# Recognition of ribosomal protein L19 by a minibinder

The binder covers a surface of bacterial 50S ribosomal protein L19 made of β-strands and a short connecting loop. Valines and a phenylalanine offer nonpolar contact there, with charged and polar side chains close by.

Target sequence: MLKTIDFVAGDTVRVSQKIKDGDKTRIQVFEGVVLQIRGRGENKMFTVRKTVGDVAVERIWPVNSPSIEDVKLKEKPKKTPRRARLFHLRNTN

Starting minibinder, 80 residues: GDEDDEGGEYEDNASDLQLYRAIRRRILRMRRRGALRASFRRLYNAIRDFVNHSRLSPMIRRLFNSNLRMLRRFIAMAPQ

At the start, the binder's first helix lays Gln18, Leu19 and Ile23 across a patch formed by target Val52, Val55 and Val57. From the second helix, Ala46, Ile47 and Phe50 converge on target Val52. Binder Asp12 and Ser15 rest against target Phe30, while Ser15 and Asp16 engage target Lys50 through a hydrogen bond and a salt bridge, respectively. Binder Arg26 pairs with target Asp54.

All structures and effects on binding are computational judgments drawn from predicted models, not measurements. Each variant is compared with its parent, the best design so far, and its mutations are carried forward only if it improves on that parent.

## 1. Leu19Ala

Leu19Ala, in the first helix, is predicted to destabilize the complex. The leucine lies against target Lys50, Val52, Val55, Ala56 and Val57, whereas the alanine variant cannot be placed reliably. A methyl group is probably too small to cover this largely nonpolar patch.

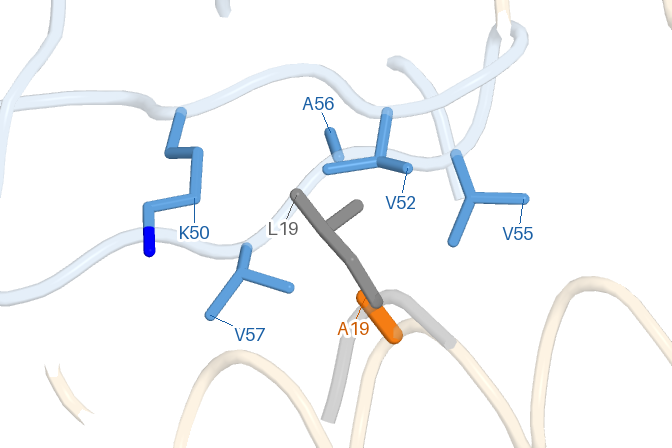
Leu19Ala, with the old side chain in gray, the new one in orange, and target Lys50, Val52, Val55, Ala56 and Val57 in blue. Each close-up shows one of several predicted models, with close polar atoms joined by dashes; only those that persist from model to model count as bonds in the text.

## 2. Ala22Ile

One helical turn along, Ala22Ile gives a poorer predicted binder. The alanine only grazes target Val55, and with isoleucine the binding geometry becomes uncertain. The gap may be too narrow for a branched side chain.

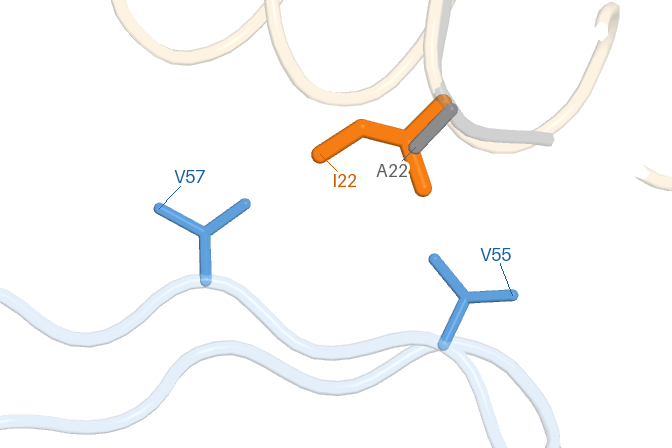
Ala22Ile, overlaid on the parent's pose, beside target Val55 and Val57.

## 3. Asp2Ser and Ile47Lys

With Asp2Ser in the N-terminal loop and Ile47Lys in the second helix, the modelled interaction gets weaker. In the parent, Asp2 has no lasting target contact and Ile47 touches target Val52. The variant has no dependable pose. A charge placed beside valine is the likelier cause, although the mutations are not tested separately.

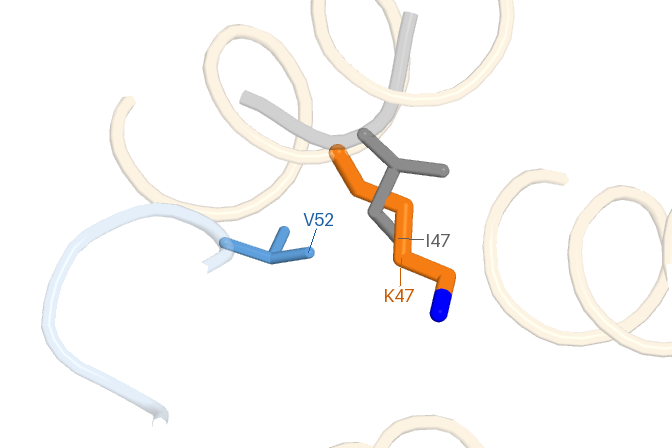
Ile47Lys beside target Val52.

## 4. Ser15Gln and Ala46Ile

Together, Ser15Gln and Ala46Ile are predicted to diminish binding. Both enlarge small interface residues: Ser15 sits against target Phe30 and hydrogen-bonds to target Lys50, while Ala46 meets target Val52. The variant's placement is unclear, and crowding at either site could be responsible.

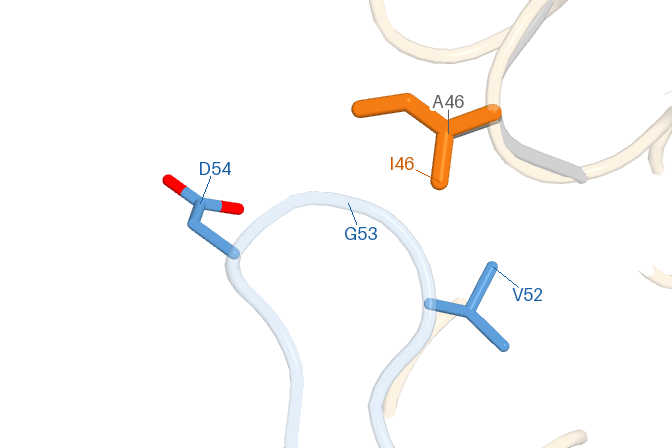
Ala46Ile, overlaid on the parent's pose, near target Val52, Gly53 and Asp54.

## 5. Leu19Tyr

Leu19Tyr is predicted to destabilize the complex severely. No well-defined arrangement replaces the leucine's fit among the target valines. Tyrosine brings a broad, rigid ring and a polar hydroxyl, so this result and the alanine one together suggest a site suited to a medium-sized aliphatic group.

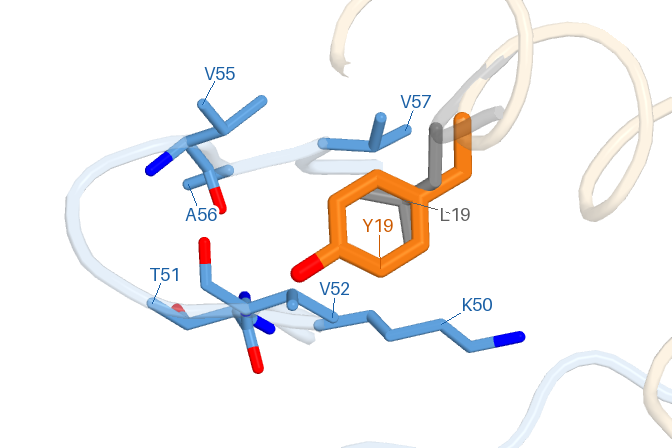
Leu19Tyr, overlaid on the parent's pose, with target Lys50, Val52, Val55 and Val57.

## 6. Phe50Tyr

Phe50Tyr, in the second helix, is predicted to stabilize the complex. The ring still lies against target Lys50 and Val52, and the residue now also hydrogen-bonds to that lysine. Elsewhere, binder Glu9 gains a salt bridge to target Arg14 and contact with target Val29, whose backbone pairs with that of binder Tyr10.

The hydroxyl plausibly adds a polar anchor without sacrificing aromatic packing. This variant becomes the parent.

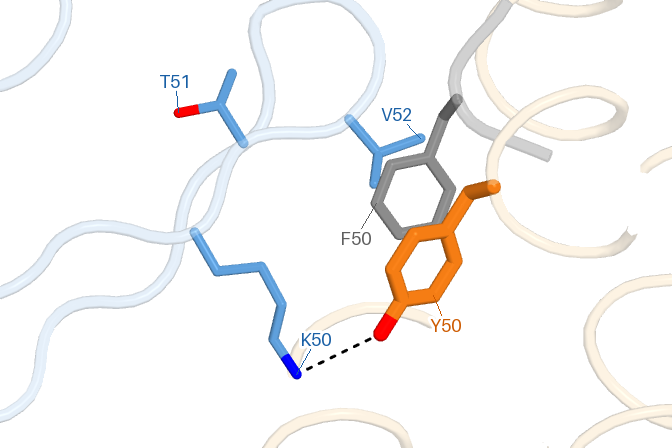
Phe50Tyr beside target Lys50, Thr51 and Val52.

## 7. Arg26His

The modelled interaction gets much weaker with Arg26His, in the binder's first helix. The arginine forms a salt bridge with target Asp54 and leans on target Val55, but the variant finds no convincing orientation. Histidine, shorter and mostly uncharged, is probably a poor substitute in the ion pair.

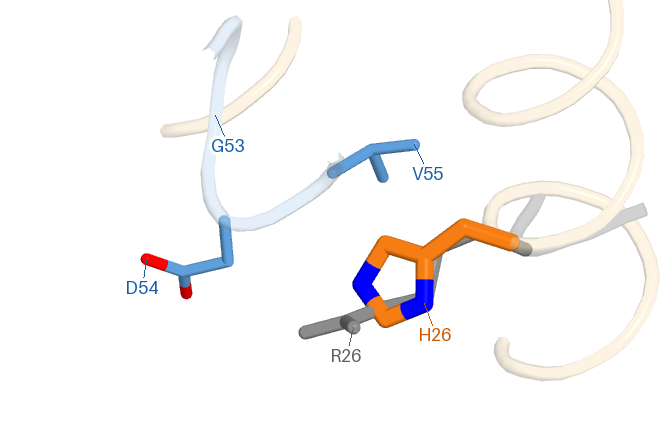
Arg26His, overlaid on the parent's pose, near target Gly53, Asp54 and Val55.

## 8. Arg26Asn

Arg26Asn makes a far poorer predicted binder. Again the parent's contacts with target Asp54 and Val55 give way to an uncertain pose. Asparagine can form hydrogen bonds, but it lacks the length and positive charge that appear to matter here.

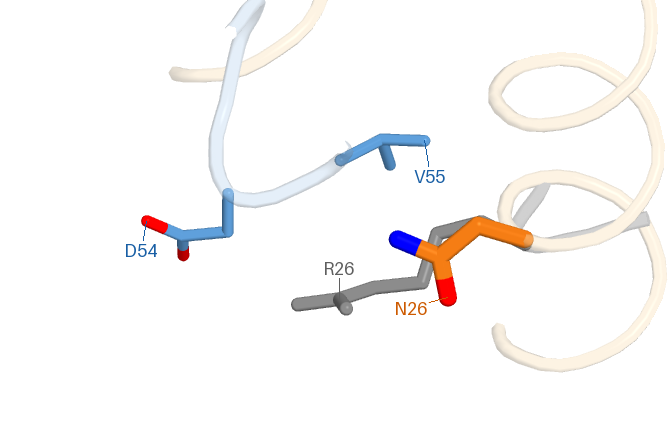
Arg26Asn, overlaid on the parent's pose, near target Asp54 and Val55.

## 9. Ser15Glu

Ser15Glu, early in the first helix, is predicted to diminish binding sharply. Serine fits against target Phe30 and hydrogen-bonds to target Lys50, whereas the variant's contacts cannot be assigned with confidence. Glutamate might seem a natural partner for lysine, but its bulk may outweigh any attraction in so close a fit.

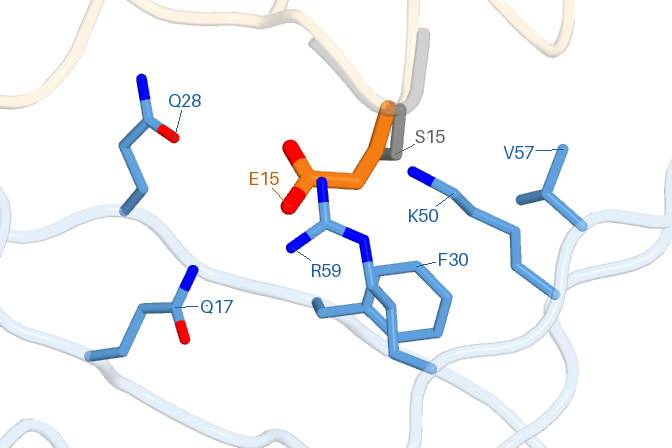
Ser15Glu, overlaid on the parent's pose, among target residues including Phe30, Lys50 and Arg59.

## 10. Tyr50Val

Tyr50Val is predicted to be very harmful. It removes the ring that covers target Lys50 and Val52, along with the hydroxyl available to that lysine, and the binder no longer settles into a clear position. Valine probably cannot span the distance as phenylalanine and tyrosine do.

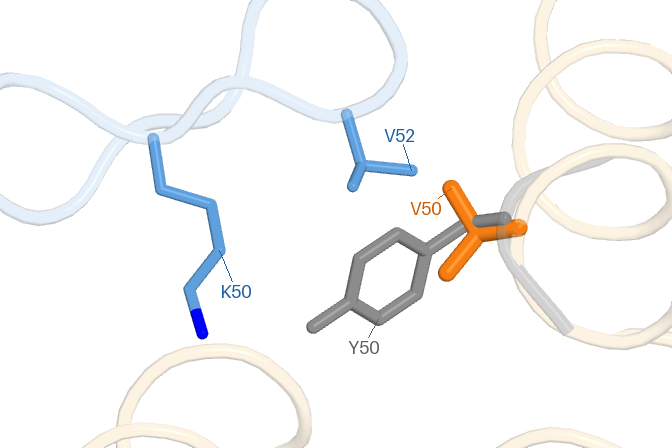
Tyr50Val, overlaid on the parent's pose, with target Lys50 and Val52.

## 11. Glu9Leu

Glu9Leu, in the binder's strand, leaves predicted binding about the same. Leucine gives up the salt bridge to target Arg14 but keeps the contacts with target Ile27 and Val29. Either the ion pair contributes little or nonpolar contact makes up for it. The parent retains Glu9.

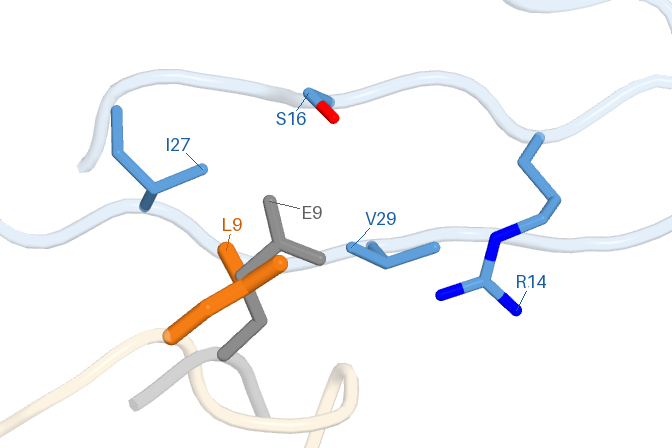
Glu9Leu with target Arg14, Ser16, Ile27 and Val29.

## 12. Glu3Asp

In the N-terminal loop, Glu3Asp is predicted to be harmless but brings no gain. Neither acidic residue holds a steady contact with the target. Binder Leu19 loses touch with target Ala56 at no evident cost, and the parent stays as it is.

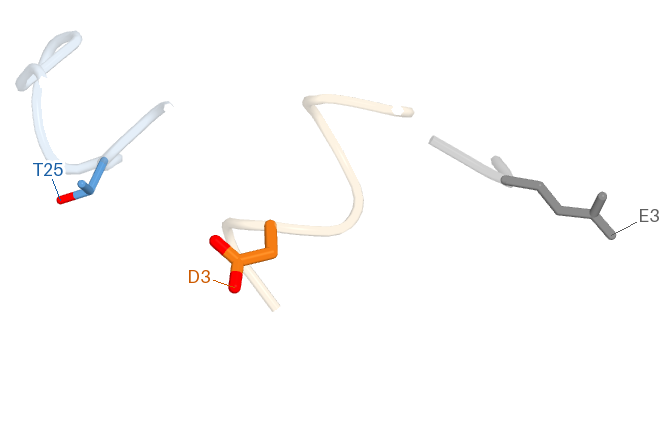
Glu3Asp and target Thr25, with the parent overlaid on the variant's pose.

## 13. Asn13Glu

Asn13Glu, at the start of the first helix, is predicted to boost binding greatly. The asparagine only brushes target Arg26 and Gln28, whereas the new residue makes a backbone hydrogen bond with Gln28. Binder Asp12 gains a hydrogen bond to target Gln17, while Glu9 loses its salt bridge to target Arg14.

Glutamate suits the N-terminal end of a helix, so it may act indirectly, helping this segment sit against the target strand. The mutation joins Phe50Tyr in the parent.

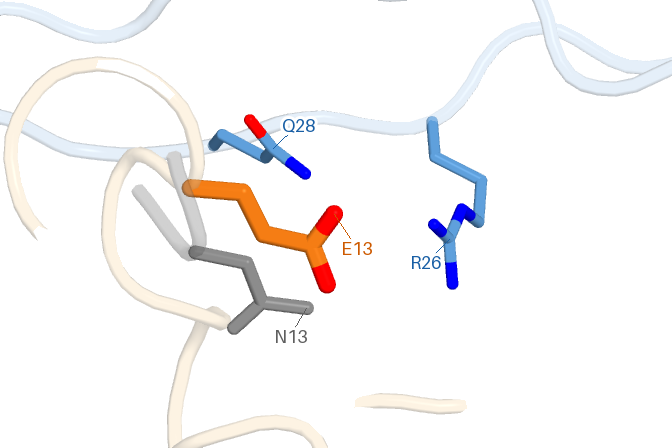
Asn13Glu beside target Arg26 and Gln28.

## 14. Asp2His and Gln18Arg

With Asp2His and Gln18Arg, the modelled interaction is essentially unchanged. Loop position 2 still has no regular partner. In the first helix, Gln18 skims target Val57, while its replacement brings a positive charge near target Arg59. The hydrogen bond from binder Ser15 to target Lys50 disappears, and Glu9 again pairs with target Arg14. These effects may be small or may cancel, and neither mutation is kept.

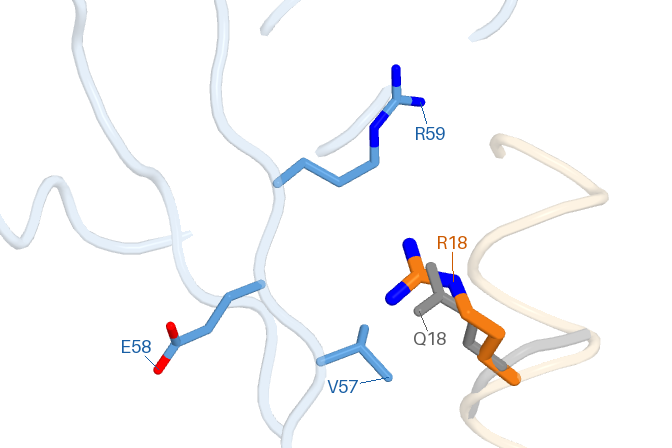
Gln18Arg near target Val57, Glu58 and Arg59.

## 15. Glu13Trp

Glu13Trp yields a poorer predicted binder. Yet the backbone hydrogen bond with target Gln28 survives, binder Glu9 regains target Arg14, and binder Tyr10 adds a backbone pairing with target Ile27. The contacts do not explain the decline, though it suggests that the side chain at position 13 matters beyond the backbone bond.

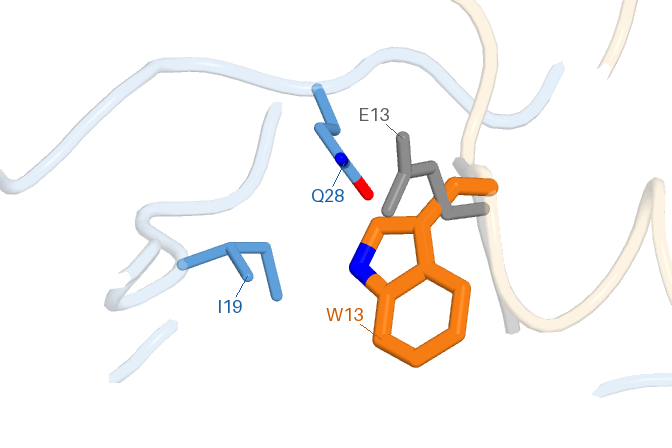
Glu13Trp near target Ile19 and Gln28.

## 16. Asp12Asn

Asp12Asn, in the loop between the binder's strand and first helix, is predicted to destabilize the complex greatly. In the parent, Asp12 ties together much of the target site: it forms a salt bridge with Arg59, hydrogen-bonds to Gln17, pairs backbones with Val29 and rests on Phe30.

In the variant the binder shifts, leaving asparagine in only glancing contact with target Val29 and Lys50. Binder Tyr10 loses its backbone bond to Val29, and Glu11 its salt bridge to Lys50. Since aspartate and asparagine are similar in shape, the carboxylate probably holds this segment in place.

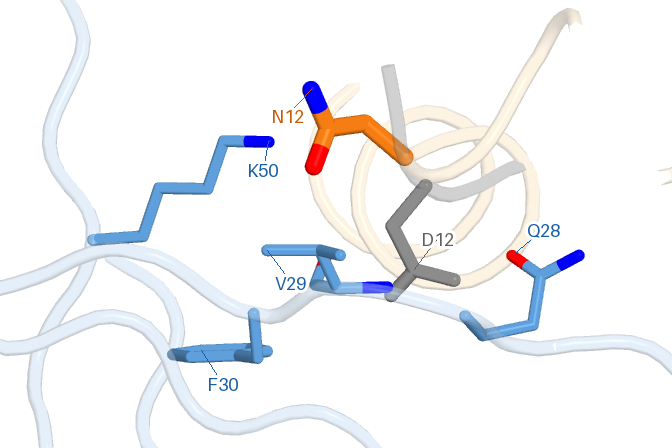
Asp12Asn with target Gln28, Val29, Phe30 and Lys50, the parent overlaid on the variant's pose.

## 17. Asp16Ser and Ile47Val

Asp16Ser in the first helix and Ile47Val in the second are jointly predicted to be helpful. Position 16 gives up its salt bridge to target Lys50 and finds no other steady partner, while position 47 remains at the fringe of target Val52. Binder Ser15 and Tyr50 lose their hydrogen bonds to Lys50, and Leu19 its contact with target Val55. Binder Glu9 recovers its salt bridge to target Arg14.

These changes, mostly losses, do not readily explain the gain, and neither mutation can be credited alone. Both pass into the parent.

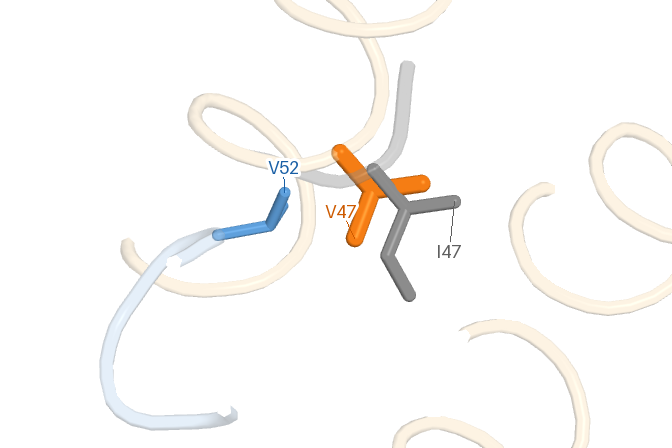
Ile47Val beside target Val52.

## 18. Asp5Glu and Leu19Val

Combining Asp5Glu with Leu19Val is predicted to diminish binding. Loop position 5 makes no persistent contact in either form, and Val19 still meets target Val52 and Val57. Binder Ala22 now touches target Val55, but binder Ser15, Arg26 and Ala46 lose their packing against target Arg59, Val55 and Val52, respectively. The shorter, β-branched valine may alter how the helices sit, although its effect is not isolated.

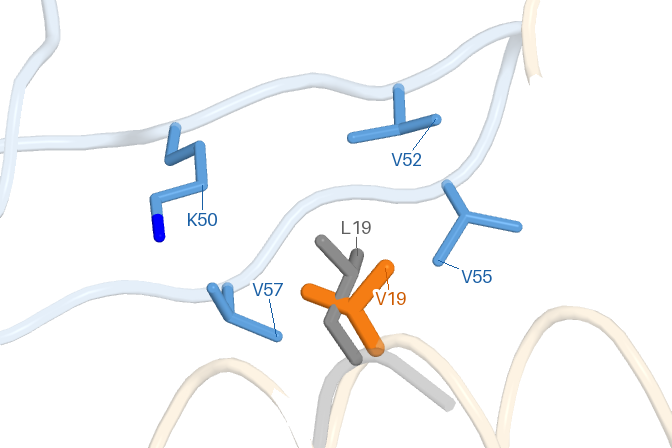
Leu19Val with target Lys50, Val52, Val55 and Val57.

## 19. Arg26Lys

Arg26Lys is predicted to be roughly neutral. Lysine keeps the contact with target Val55 but not the salt bridge to target Asp54. Binder Leu19 also regains Val55, and Leu43 reaches target Gly53. Set beside histidine and asparagine, this suggests that a long, positive side chain matters more than that particular ion pair. The parent keeps arginine.

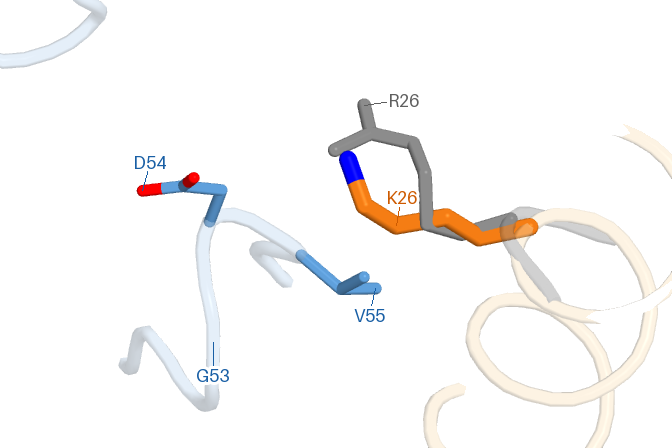
Arg26Lys near target Gly53, Asp54 and Val55.

## What the target asks of a binder

The best design is variant 17, which carries Asn13Glu, Asp16Ser, Ile47Val and Phe50Tyr. It is a far better predicted binder than the starting design, and its interface is modelled with confidence.

Final sequence: GDEDDEGGEYEDEASSLQLYRAIRRRILRMRRRGALRASFRRLYNAVRDYVNHSRLSPMIRRLFNSNLRMLRRFIAMAPQ

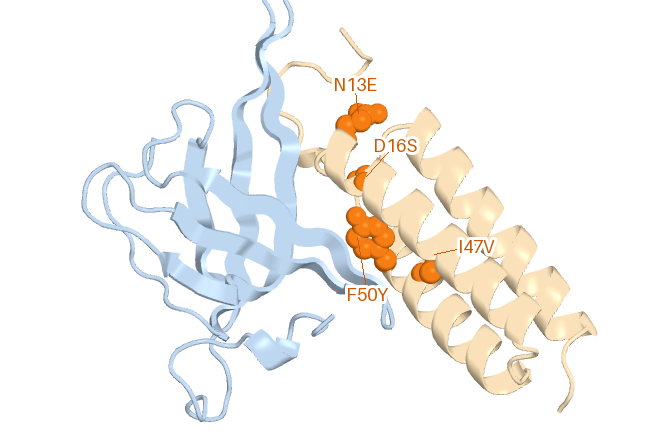
The final complex, with the target in pale blue, the binder in pale orange and side chains that differ from the start as orange spheres.

The predictions favor a binder that combines an acidic segment along the target strand bearing Gln28 and Val29 with two helices over the valine patch. In that segment, binder Tyr10 and Asp12 pair backbones with target Val29, and Glu11 meets target Lys50. Position 12 calls for aspartate, facing target Gln17 and Arg59, and at position 13 glutamate is preferred to asparagine or tryptophan.

On the helices, the predictions favor leucine at 19 over the target valines, a long cationic residue at 26 near target Asp54 and Val55, and an aromatic ring at 50, preferably tyrosine, against target Lys50 and Val52. Small residues appear best at 15 and 22, and perhaps at 46, where the evidence comes only from a double mutation. Ser16 and Val47 are supported only as a pair.

The changes to avoid are neutralizing Asp12, enlarging those small residues, making Leu19 smaller or aromatic, placing short side chains at 26 or 50 and, more tentatively, putting lysine at 47. The substitutions tried at 3 and 9, and at 2 and 18 together, make little predicted difference. Polar contacts also differ in worth: the salt bridges from binder positions 9, 16 and 26 each vanish in a variant with no net predicted penalty, so each must be judged together with the fit around it.